Designing a minibinder against a transport-associated OB domain protein

The target was a transport-associated OB type 1 domain-containing protein, and the sequence used may represent just one domain of it.

Target sequence: MVLADDIAVMDRGKILQFAGKEEIFRKPVNEFIARFVGVETLVDGIILEREGNVCKVGVTARKSNIEVFVVSQERRGTRVTLAIRPEDVILYSTEISSEESSAMNMFKGKITEIRDIGIFKRIEIDCGFQLSSFVTQNSVNRLKLALSKEITAAVKASSIHMFKR

Starting design, a 91-residue minibinder: MKLSDFEEKLKKRLQALFRKLGEKYRALNVYYHPPDDPNEYSIYRITEDPDTGEIEVRPFRRDKDGNLSEVEFDPEEFKAVLEELYKFVFR

The site centred on a target strand edge, where D6, A8 and M10 formed backbone hydrogen bonds with the binder's first strand. The target's M10, I15 and F18 offered a nonpolar patch to the binder's second helix. Other binder strands and loops met the target's aromatic F32, F36 and F163 and its charged D5, E40, D44, R79 and R165.

All structures and binding verdicts here were computed, and none was checked by experiment. Swaps always refer to binder residues, and each candidate was built on and compared with the best design so far.

1. R45→D + E56→D was predicted to bind worse than the starting design. In the second strand, binder R45 had formed salt bridges with target D5 and D44 and leaned against target L42. In the third, binder E56 had paired with target R165. The candidate could not be placed reliably on the target. Charge repulsion at position 45 and shorter reach at 56 were both plausible causes.

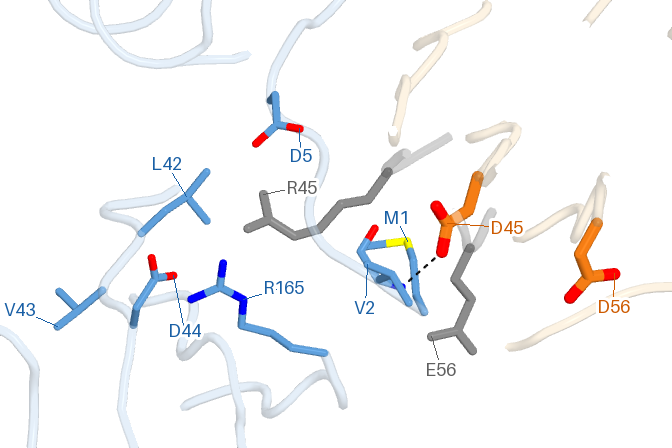
R45→D + E56→D near target D5, L42, D44 and R165, with old side chains in gray, new ones in orange and target residues in blue. In every panel, a dashed line is a polar contact in that particular model; some don't hold up in repeat predictions, and the text doesn't count them.

2. H33→K + R62→M was predicted to be tolerated, with no clear gain. The loop lysine kept histidine's contact with target F32, reached target D11 and made a backbone hydrogen bond with target M10. In the third strand, methionine still touched target E40 but could not retain arginine's salt bridge. Gain and loss may have cancelled, and the starting design stayed.

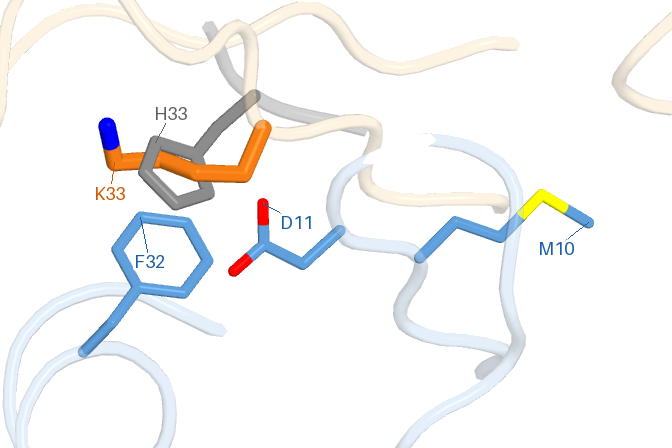
H33→K beside target M10, D11 and F32.

3. A27→H left predicted binding about the same and was not kept. This first-strand position held its backbone bond to target D6, added one to target A4 and touched target L3 and D5. However, binder N29 and R45 lost their polar links to target D5, suggesting that the ring gained contacts at its neighbours' expense.

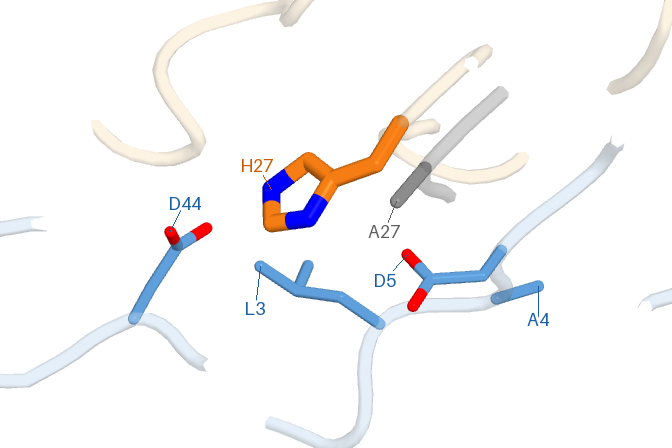
A27→H among target L3, A4, D5 and D44.

4. N67→Y + F88→Y was predicted to be advantageous, and both swaps were carried forward. Binder N67, in the fourth strand, had lacked a steady partner, whereas tyrosine lay against target R85 and hydrogen-bonded to it. The backbone of binder D65 also engaged that arginine. In the second helix, binder Y88 covered target I15 and F18 as phenylalanine had. Aromatic rings suit arginine's flat charged group, so position 67 seemed the likelier contributor, though neither swap was tested alone.

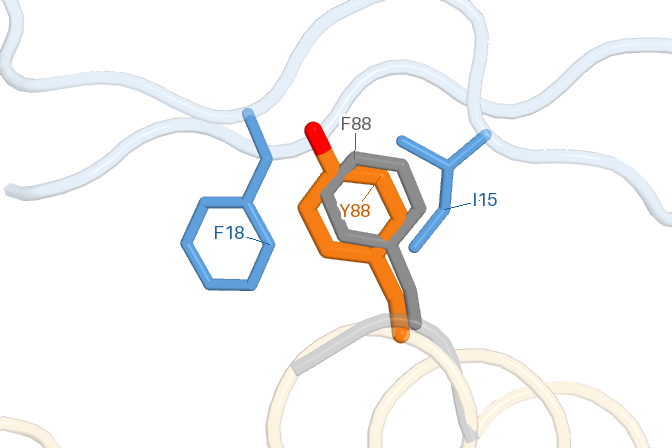
F88→Y with target I15 and F18.

5. Y25→E + L85→E was predicted to be damaging. Binder loop residue Y25 had no persistent contact in the best design so far, and glutamate only grazed target L42. In the second helix, binder L85 had rested on target F18, while its replacement found no stable partner. The binder also sat differently, perhaps because a carboxylate is costly to bury against a nonpolar patch.

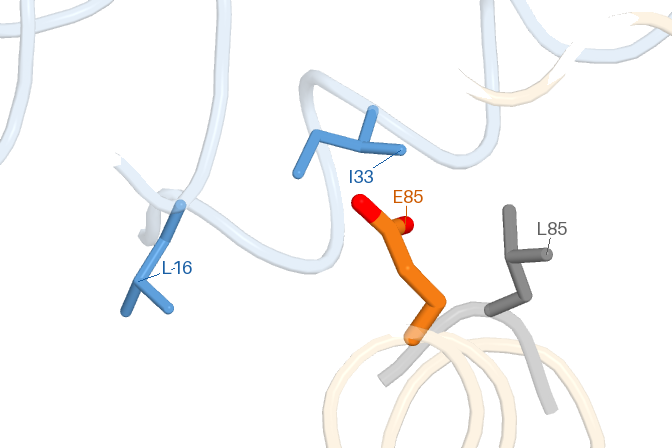
L85→E near target L16 and I33, with the old binder laid onto the new pose.

6. With L28→R + L85→F, the candidate was predicted to bind far worse. Binder L28, in the first strand, had touched target D6 and I7, and both leucines had met target F18. No dependable binding arrangement emerged. A buried charge, an oversized ring or both could have disrupted this cluster.

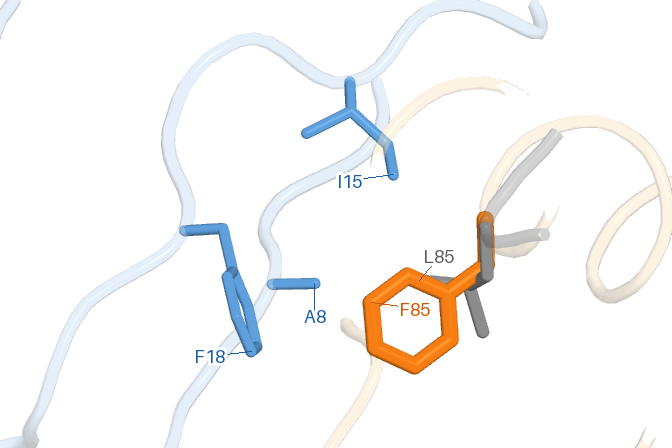
L85→F beside target A8, I15 and F18.

7. R62→Y + L68→W lowered predicted binding. Binder R62's salt bridge with target E40 gave way to a glancing tyrosine contact. In the fourth strand, tryptophan left leucine's partner, target F163, for target E40 and L42, and binder D65 lost its bond to target R85. A new hydrogen bond from tryptophan to target E40 apparently did not repay these losses.

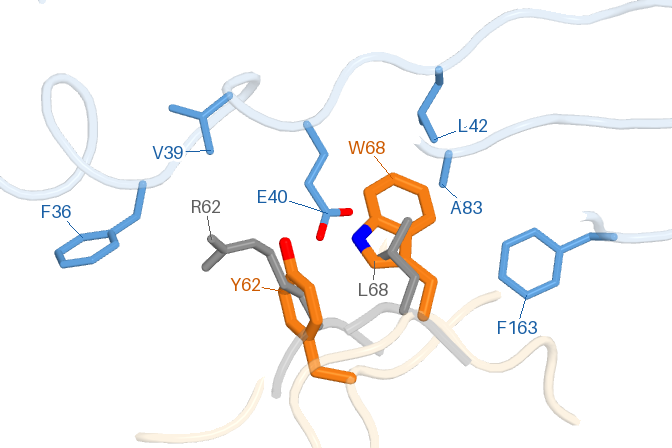
R62→Y + L68→W among target E40, L42 and F163.

8. For E23→P + A27→H, the prediction was worse binding. Proline removed a faint loop contact with target L3. Histidine reached that leucine while keeping alanine's contacts with target D5 and D6. Elsewhere, backbone bonds formed to target M10 and I15, but binder L28, D51 and D65 lost contacts with target I7, R79 and R85, respectively. These scattered changes did not single out either swap.

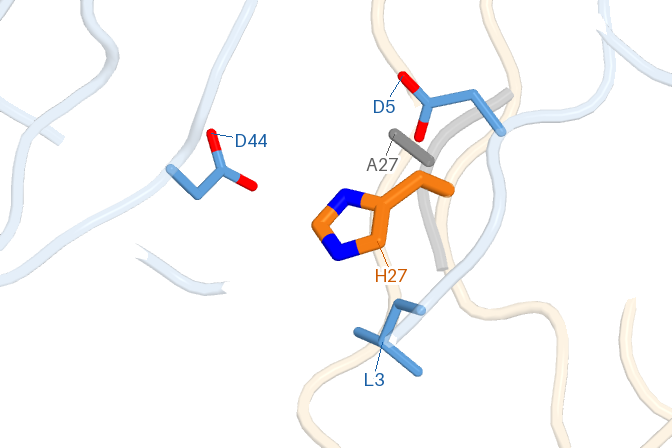
A27→H near target L3, D5 and D44.

9. N29→W was predicted to be damaging. Tryptophan preserved the first strand's backbone pairing and a hydrogen bond to target D5, and it spread over target D5 and L42. Binder R45 lost its contacts with those same residues, so the bulky ring probably displaced a useful arginine.

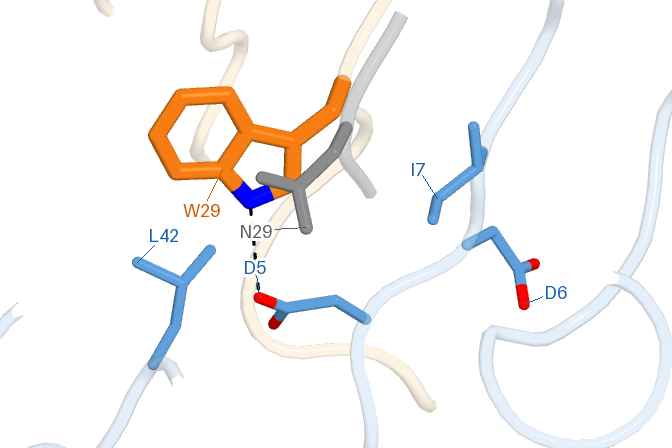
N29→W with target D5, D6, I7 and L42.

10. R58→Q was predicted to bind better and joined the best design so far. In the third strand, arginine had hydrogen-bonded to target T81 and the backbone of target K164 while lying against target R165. Glutamine kept only the bond to target T81. Separating like charges probably outweighed the lost contacts. Binder H33 also gained a backbone bond with target M10.

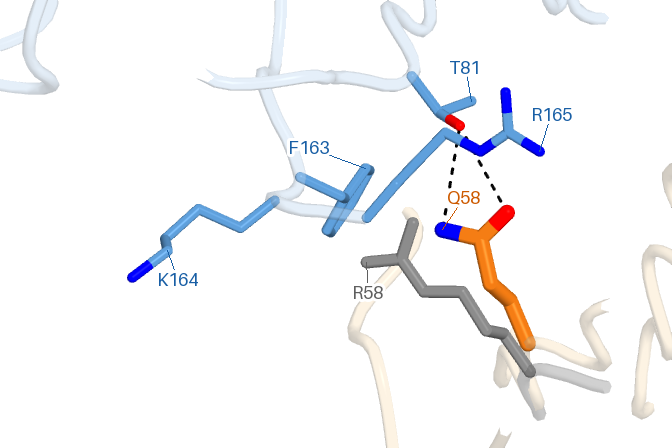
R58→Q beside target T81, F163, K164 and R165.

11. A27→H + H33→L gave a candidate predicted to bind worse. Histidine added contacts with target D5 and D44, while leucine kept the loop's backbone bond and nestled among target V9, M10, D11 and F32. Binder D49 lost its salt bridge with target R79, but the otherwise richer contacts did not readily explain the result.

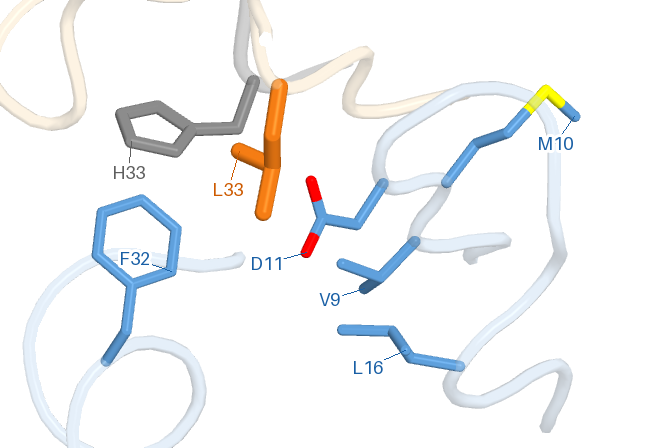
H33→L among target V9, M10, D11 and F32.

12. Y32→L + V89→L was predicted to be advantageous, and both swaps were kept. In the first strand, tyrosine had only brushed target M10, whereas leucine settled against it. In the second helix, leucine continued valine's contact with target F18. A closer nonpolar fit at either position could explain the gain, which came even though binder R62 lost its salt bridge with target E40.

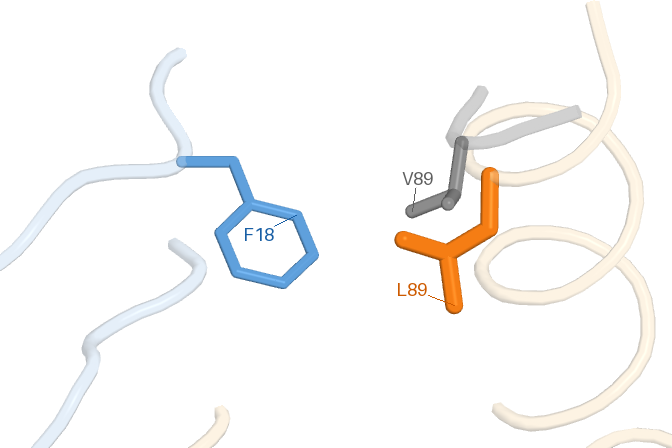
V89→L next to target F18.

13. F60→H + L85→Y was predicted to be severely damaging. Binder F60, in the third strand, had lain against target F163, and binder L85 against target F18. The new complex was too uncertain to interpret. Both swaps added polarity at hydrophobic contacts, and tyrosine also added bulk, so either might have been responsible.

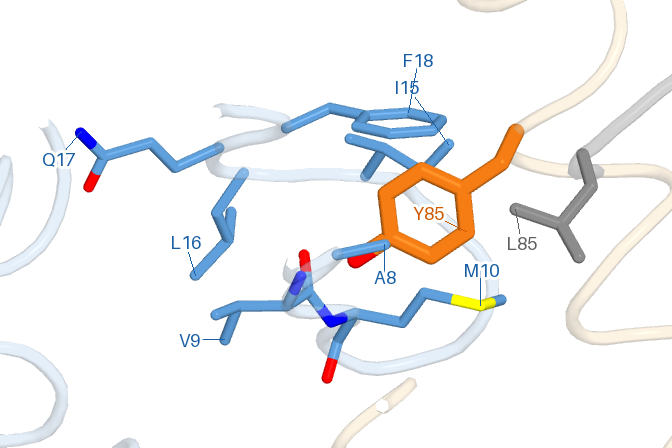
L85→Y near target A8, M10, I15 and F18, with the candidate laid onto the earlier design's pose.

14. A27→H + H33→L, repeated on the updated design, was again predicted to bind worse. Unlike alanine, histidine hydrogen-bonded to target D5 and D44. Leucine added target V9 to the loop's existing contacts, and binder R62 regained its salt bridge. The contacts offered no clear reason for the decline.

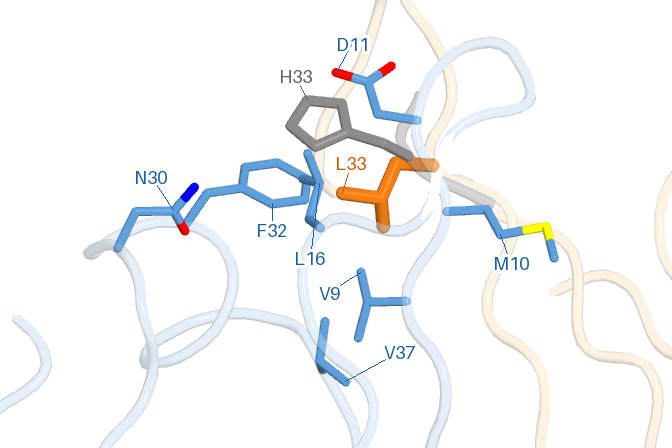
H33→L with target V9, M10, D11, F32 and V37.

15. A27→H alone was predicted to be damaging in this background. Histidine retained alanine's contacts with target D5 and D6 and added a hydrogen bond to target D44, while binder T47 lost its bond to target R165. The same swap had been neutral in the starting design, so its effect seemed to depend on the surrounding interface.

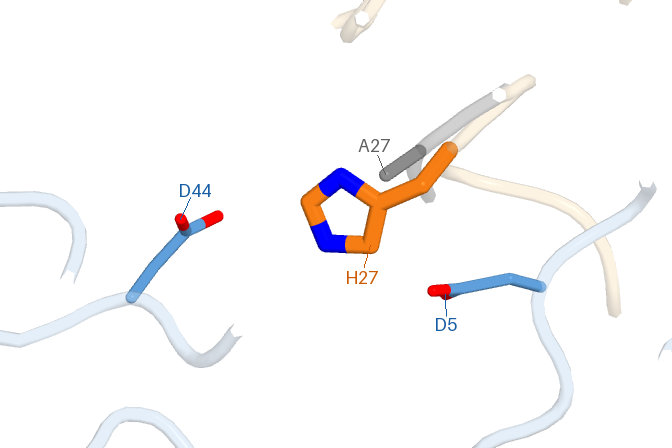
A27→H beside target D5 and D44.

The best design overall was candidate 12, carrying Y32→L + R58→Q + N67→Y + F88→Y + V89→L. It was predicted to bind far better than the start, and its interface was modelled with confidence.

Final sequence: MKLSDFEEKLKKRLQALFRKLGEKYRALNVYLHPPDDPNEYSIYRITEDPDTGEIEVQPFRRDKDGYLSEVEFDPEEFKAVLEELYKYLFR

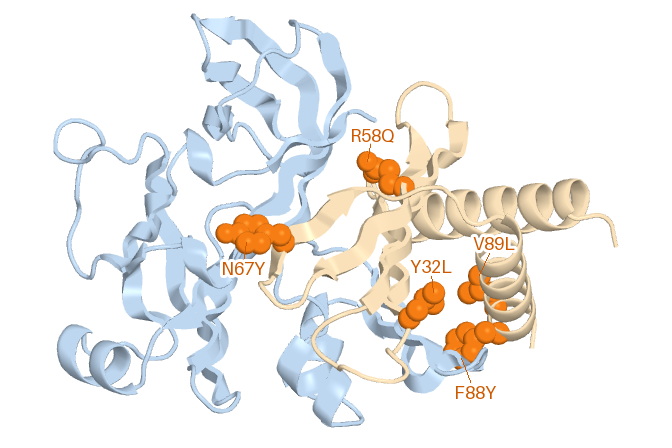
The whole final complex, with the target in pale blue, the binder in pale orange and side chains that differ from the start as orange spheres.

The predictions favored a binder whose residues 27 to 33 paired with the target's strand edge. Small side chains suited binder positions 27 and 29, where larger rings added contacts without improving predicted binding. The target's M10, I15 and F18 patch was best served by binder leucines at 28, 32, 85 and 89, with an aromatic ring at 88. Every candidate that put a charge or a ring at binder position 85 fared worse, although each carried another swap.

Around this core, the favored design set binder R45 against target D5 and D44, binder E56 against target R165, and a neutral glutamine at binder position 58. Binder Y67 met target R85, while hydrophobic binder F60 and L68 covered target F163. The predictions argued against putting like charges together, adding charge to the nonpolar patch, or crowding the contacts of binder R45.